Designing a minibinder for a gammaproteobacterial acyltransferase

The surface covered by the binder lay mostly along the N-terminal helix of an acyltransferase from Gammaproteobacteria. Aliphatic and aromatic side chains ran along this helix, with lysines and an arginine among them, and a nearby loop completed the patch. The binder was a 74-residue protein with four helices.

Target sequence: MVTLNQLIHKIYLYFLMKRNPIKFAVVIGVKVGRNCRIIRPNSGTFGSEPYLVDIGDNVTVAKGVEFITHDGSLQLFRAKEPLIELFDKVTIGDNVFVGVNSVLLPGTTIQNNVIVGAGSIVKGILEENSVYAGVPAKYICSLDEFLTRNRSRFSYFRDLNAEDKRKAIIERFIS

Starting binder: MAFDFEDFFGDDGDDLSDDDEREFRRELDLFREAIDSGEISPETRALLREFAHVMATGGDEDDLERVLRMFQRL

Computed backbone of the complex, before any changes:
């Protein structure tokens, strides 16, 4: 039976999930550093054990990212070993970007200054100053090399208002 | 009584998954029933109505936290 306090708290969490994703994460137990962006989380984003998730400073978690702290596949062994479970932490350092729809498996450690490409399945340790992507995620290049490879593709529009930015984008990419 | 929550949801569902939105709407229905029942104290009902009002009129999370803290002290 759901108590009235539990009901009101659930409603508050859904409100936070939509209106203040960072506070939502903190309230459910995630450690979150400063200057982070968590994009459109859902009730499953931070797994069954959000208190096993630790996120450093200046981290962006794009939409559809899943932190997995519990391995449910052990269900296959519980007829013989009924009490076994597998939990592990998911830890992100500072200055990290986790791309859209990536999955961070139990025990994942992402070190500082890392880009994770969209749609990646991440396992193990992602070394600092690097770009990783794929299924499973693998080293692609250094962060410096990523910057160098892509320099000619950059635009410099962040100081423009929305109308002027739209015009600038259209001018550059659409004749 | 102004506790229509449709303005909270918006029209695109991108802010909540389909499962989360359905569950949240069910929780809101239970909440409405609790407010309208004769089984809670007048003080509790008044706080629940304030909570619903803040939700419905686009109040921020600080307003909701204030009301939640007052309710938890009852």
């Amino acid at each position: 039976m759901v108590t009235l306090n539990q009901l009101i708290h659930k409603i508050y969490l859904y409100f936070l999930m939509k209106r203040n994703p960072i506070k939502f994460a903190v309230v459910i137990g995630v450690k979150v550093g400063r200057n982070c962006r968590i994009i459109r989380p859902n009730s499953g984003t931070f797994g069954s054990e959000p208190y096993l998730v630790d996120i450093g400073d200046n981290v962006t978690v794009a939409k559809g990212v899943e932190f997995i702290t519990h391995d449910g596949s052990l269900q296959l062994f519980r007829a013989k070993e009924p009490l076994i479970e597998l939990f592990d932490k998911v830890t992100i350092g500072d200055n990290v970007f986790v791309g859209v729809n990536s999955v961070l498996l139990p025990g994942t450690t992402i070190q500082n200054n890392v880009i994770v490409g969209a749609g990646s399945i991440v396992k193990g340790i992602l070394e600092e100053n690097s770009v990783y992507a794929g299924v499973p995620a693998k080293y692609i290049c250094s962060l410096d090399e990523f910057l160098t490879r892509n320099r000619s593709r950059f635009s410099y529009f962040r100081d423009l208002n929305a109308e002027d930015k739209r015009k600038a984008i259209i001018e550059r990419f659409i004749s | 009584m102004a506790f229509d929550f449709e303005d909270f949801f918006g029209d695109d569902g991108d802010d909540l998954s389909d499962d989360d939105e359905r569950e949240f709407r069910r929780e809101l229905d239970l909440f409405r029933e609790a407010i309208d029942s004769g089984e809670i104290s007048p003080e509790t009902r008044a706080l629940l109505r304030e909570f619903a009002h803040v939700m419905a009129t686009g109040g921020d999370e600080d307003d909701l936290e204030r009301v939640l803290r007052m309710f938890q002290r009852l």

Every complex described here was modelled, and every outcome was predicted from those models rather than measured. Each mutant was built on the best design so far, called the reference, and compared with it. Changes always refer to the binder.

1. D20H/A34L changed two positions in helix 2. Asp20 had rested against target Tyr14 and hydrogen-bonded to target Ser43, while Ala34 only grazed target Leu4. Predicted binding was weaker. The model could not place this mutant reliably, and neither change could be blamed alone.

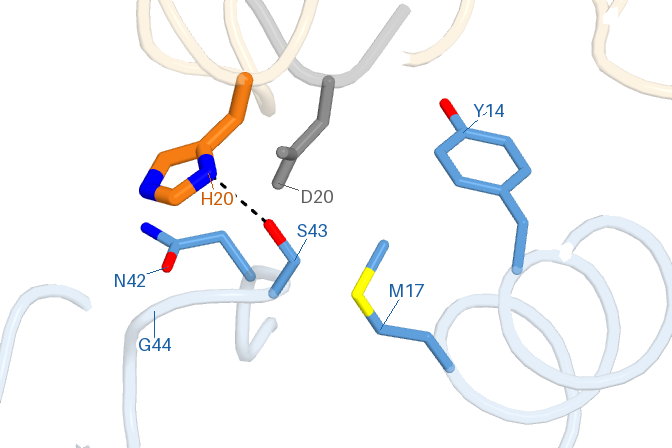
D20H near target Tyr14, Met17 and Ser43, with the old side chain gray, the new one orange and target residues blue. Each close-up shows one of several predicted models, with close polar atoms joined by dashes; only those that persist from model to model count as bonds in the text.

2. D20N/L48I revisited Asp20 and altered Leu48 in helix 3, which had packed against target Leu4 and Ile8. The pair was predicted to diminish binding, and its placement was uncertain. Losing the carboxylate beside target Ser43 may have mattered, but so may isoleucine's different branching.

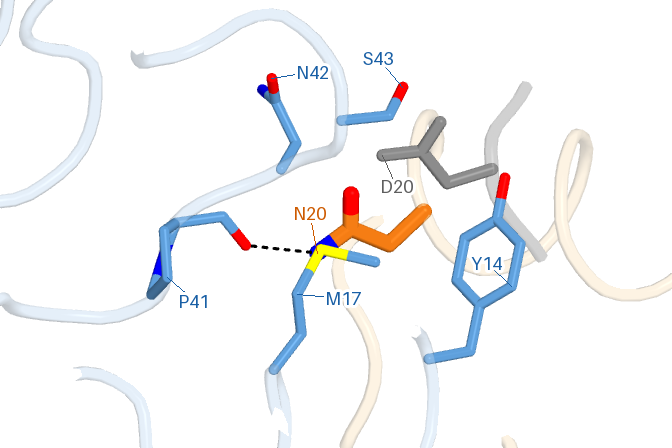
D20N beside target Tyr14, Met17 and Ser43.

3. D15V/F24Y replaced loop residue Asp15, which had formed a salt bridge with target Lys18, and Phe24 in helix 2, which had lain against target Ile11 and Tyr14. By the model, the mutant was less likely to bind. No dependable complex emerged. Either the missing charge or a hydroxyl in a greasy contact could have been responsible.

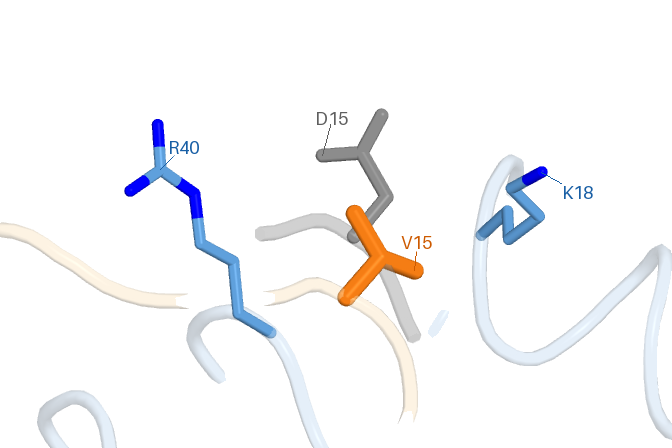
D15V with target Lys18 and Arg40.

4. I40T/F71L altered Ile40, a loop residue that brushed target Leu4, and Phe71 in helix 4, which had covered target Leu4, Asn5 and Ile8. Predicted binding came out weaker. Both changes removed nonpolar surface, but without a trustworthy complex their effects could not be separated.

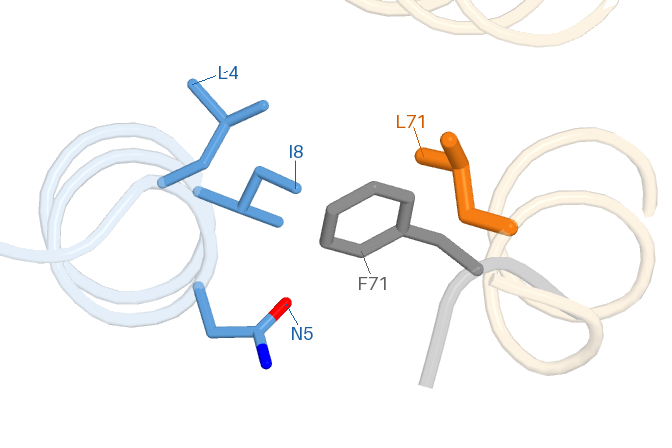
F71L near target Leu4, Asn5 and Ile8.

5. D11S changed a residue in the binder's first loop that had no lasting contact with the target. It was predicted to boost binding and became the reference. Ser11 made no lasting contact either, but Asp14 and Leu16 gained contacts with target Lys18 as Phe8 and Asp15 lost some. Asp14 also reached target Arg40. Removing a charge may have let this acidic loop settle differently.

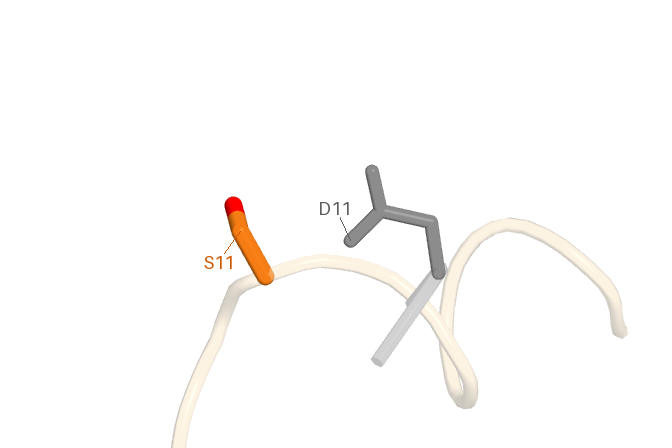
D11S, with the old binder laid onto the new pose and no target residue close enough to draw.

6. E23W put tryptophan in helix 2, where Glu23 had leaned on target Tyr14. Predicted binding was much weaker, and the model found no convincing placement. The large ring may have crowded the site, or the negative charge may have been useful near target Lys10.

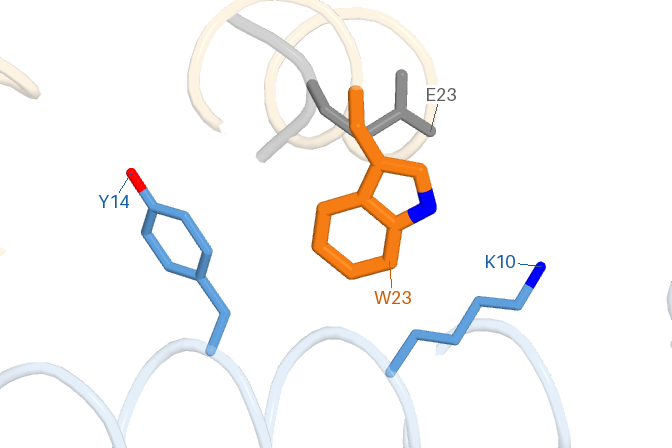
E23W with target Lys10 and Tyr14.

7. D14N swapped an acid for an amide in the first loop. Asp14 had hydrogen-bonded to the backbones of target Lys18 and Arg40. The mutant was more likely to bind, by the model, and took over as the reference. Asn14 lost the bond to Arg40 but added a side-chain bond to the backbone of Lys18, and Glu61 gained a salt bridge with target Lys23. Unlike a carboxylate, an amide can donate a hydrogen bond to a backbone carbonyl, which probably helped.

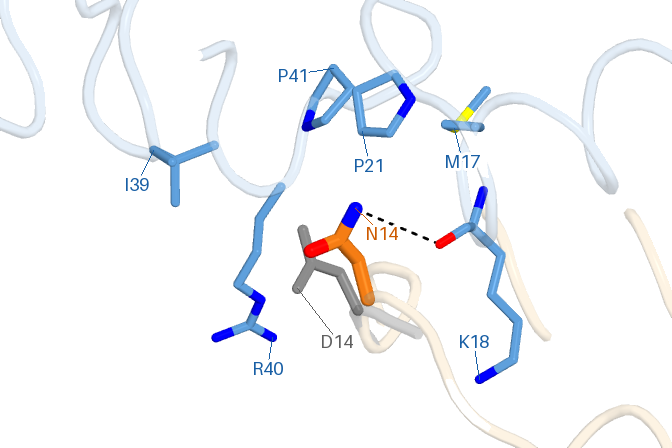
D14N among target Met17, Lys18 and Arg40.

8. D12Y replaced another loop aspartate, whose backbone had hydrogen-bonded to target Arg19. It was predicted to diminish binding sharply, and no reliable complex was obtained. A bulky, uncharged ring may have disturbed the loop's shape beside the basic end of the target helix.

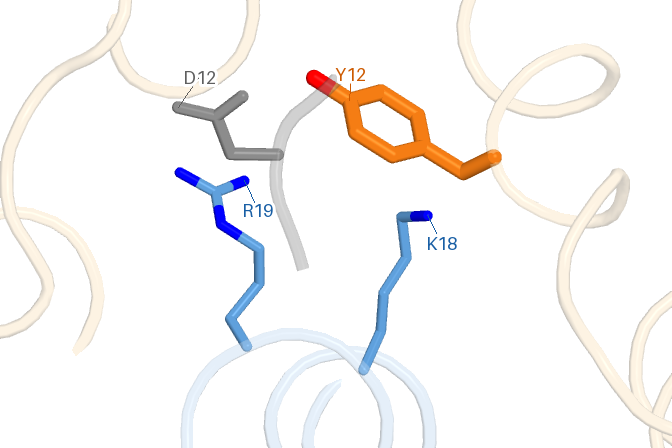
D12Y, laid onto the earlier design's pose, near target Lys18 and Arg19.

9. S11F returned to Ser11, which lay just within reach of target Lys18 and Arg19. The model rated this mutant far less likely to bind and could not dock it convincingly. With serine preferred over both aspartate and phenylalanine, the position seemed to suit something small and neutral.

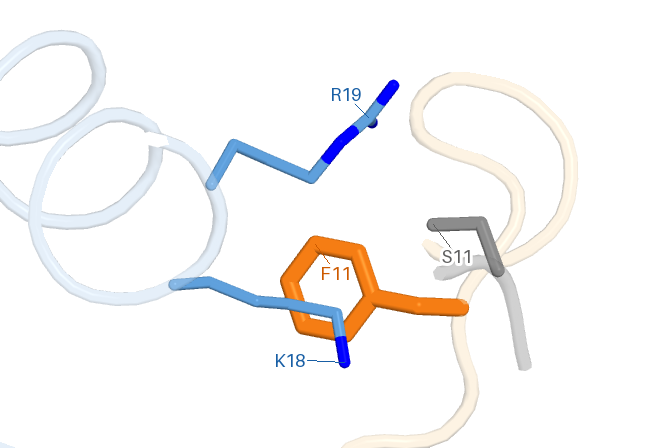
S11F, laid onto the earlier design's pose, beside target Lys18 and Arg19.

10. L68Y/F71L changed two helix 4 residues. Leu68 had touched target Ile8 and Tyr12, and Phe71 had touched target Leu4, Asn5 and Ile8. Predicted binding was stronger, so both changes entered the reference. Tyr68 kept leucine's contacts and hydrogen-bonded to target His9, while Leu71 touched only Ile8 and Glu65 lost its hydrogen bond to Tyr12. The bond to His9 was a plausible benefit, although neither change was tested alone. F71L had also appeared in mutant 4, so its value may depend on context.

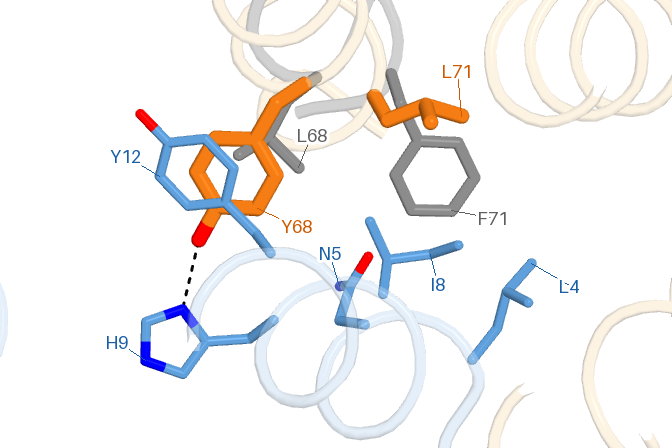
L68Y/F71L facing target Leu4, Asn5, Ile8, His9 and Tyr12.

11. L64D introduced a charge in helix 4, where Leu64 had packed against target Phe15. Predicted binding became far weaker. Asp64 still touched the ring, but Glu61 lost its contact with Phe15 and its hydrogen bond to target Asn20. Holding a carboxylate against an aromatic side chain, partly away from water, was probably costly.

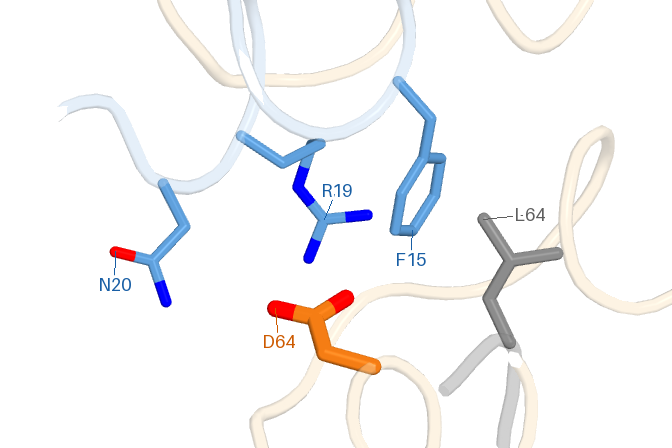
D64 in the L64D mutant near target Phe15, Arg19 and Asn20, with the old binder laid onto the new pose.

12. E61F replaced Glu61 in helix 4, which had touched target Phe15 and hydrogen-bonded to target Asn20. The change was predicted to diminish binding. Phe61 spread across target Phe15, Leu16, Asn20 and Lys23 but could not make that bond, and the first loop lost bonds to target Met17 and Arg19. Broader packing apparently did not repay the lost polar contacts.

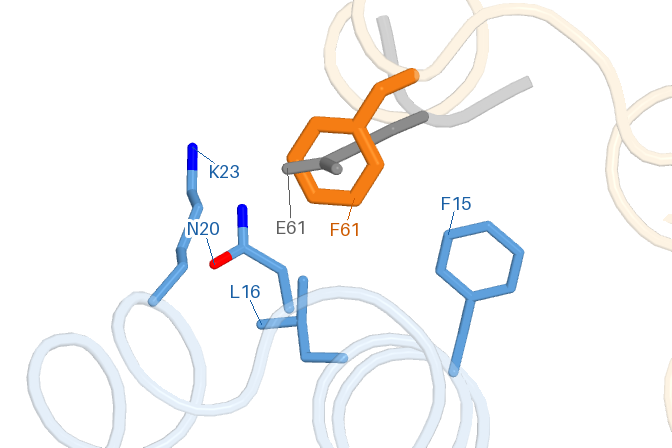
E61F with target Phe15, Leu16, Asn20 and Lys23.

13. F31L shrank a helix 2 residue that had contacted target Leu7, Ile8 and Ile11. By the model, this mutant was more likely to bind, and it became the reference. Leu31 touched only Ile11, which Glu27 now reached too. Leucine may have let the helix sit more comfortably while staying hydrophobic, though the contacts alone did not explain the gain.

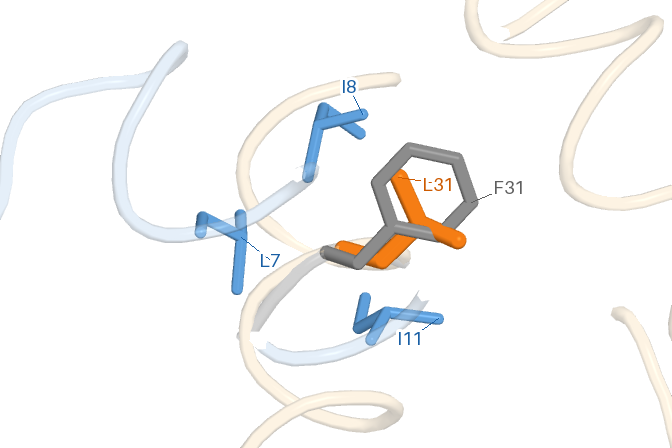
F31L against target Leu7, Ile8 and Ile11.

14. E61P/Y68L replaced the two helix 4 residues that had hydrogen-bonded to target Asn20 and His9, respectively. Weaker binding was predicted. Pro61 touched target Phe15 and Leu16, and Leu68 retained tyrosine's packing partners, but both hydrogen bonds vanished despite new salt bridges elsewhere. Either loss could have contributed.

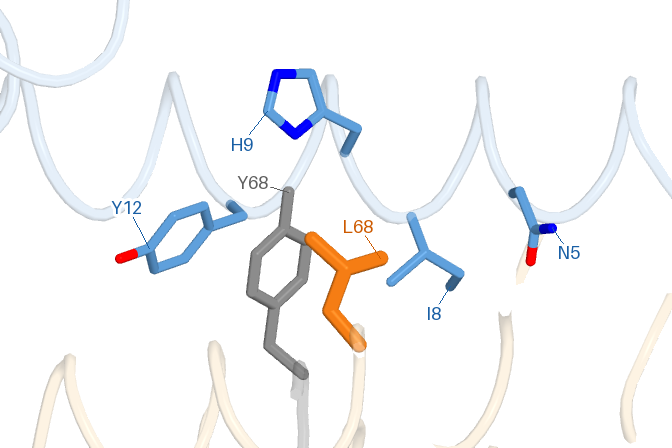
Y68L near target Ile8, His9 and Tyr12.

15. L31G removed the side chain with which Leu31 had met target Ile11. It was predicted to diminish binding greatly. Gly31 merely skimmed target Leu7, and the backbones of binder Gly58 and Gly59 lost their bonds to target Arg19. Glycine probably left a cavity and loosened the helix, suggesting that medium bulk suited this position best.

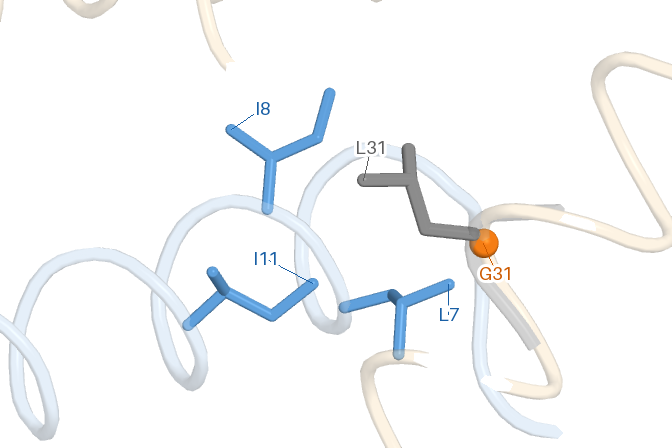
L31G beside target Leu7, Ile8 and Ile11.

16. L64M offered methionine in place of the leucine resting on target Phe15. Predicted binding was essentially unchanged, and the reference kept Leu64. Met64 made the same contact, and the backbone of Ser11 gained a bond to target Lys18. Set beside L64D, this suggested that nonpolar character mattered more here than exact shape.

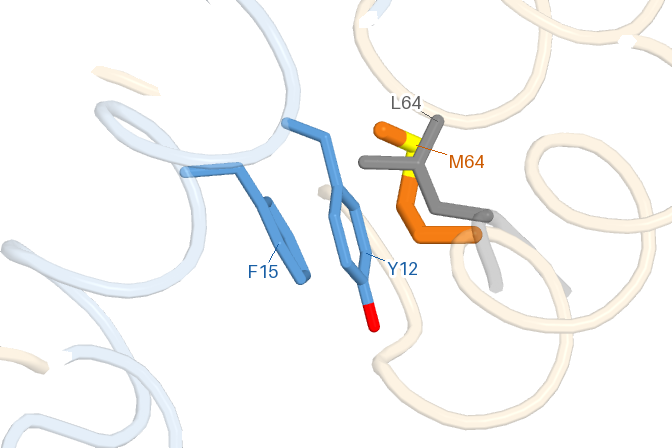
L64M with target Tyr12 and Phe15.

The best design overall was mutant 13, carrying D11S/D14N/F31L/L68Y/F71L. Its predicted binding was much stronger than that of the starting binder, and its interface was modelled with confidence.

Final binder: MAFDFEDFFGSDGNDLSDDDEREFRRELDLLREAIDSGEISPETRALLREFAHVMATGGDEDDLERVYRMLQRL

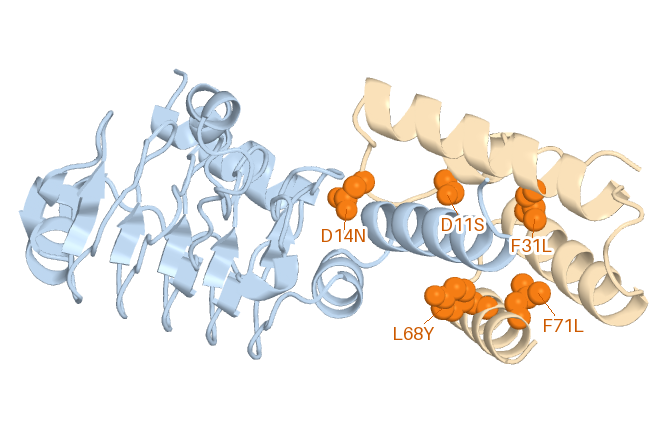
The final complex, with the target pale blue, the binder pale orange and side chains that differ from the start as orange spheres.

For this target, the predictions favored a hydrophobic core of fitting size. Binder Phe24, Leu28, Leu30, Leu31, Leu48, Phe51 and Leu71 covered the stretch from target Leu4 to Tyr14, while Phe8, Met55 and Leu64 met target Phe15. Position 31 did best with leucine, and position 64 accepted leucine or methionine.

Around that core, the models favored polar partners: Asn14 for the target backbone at Met17 and Lys18, Glu61 for target Asn20 and, with less direct evidence, Tyr68 for target His9 and Asp20 for target Ser43. Glu27 and Glu65 paired with target Lys10 and Lys23, and a small neutral residue suited position 11. The predictions argued against large aromatics at binder positions 11, 12, 23 and 61, glycine at 31, and a negative charge at 64.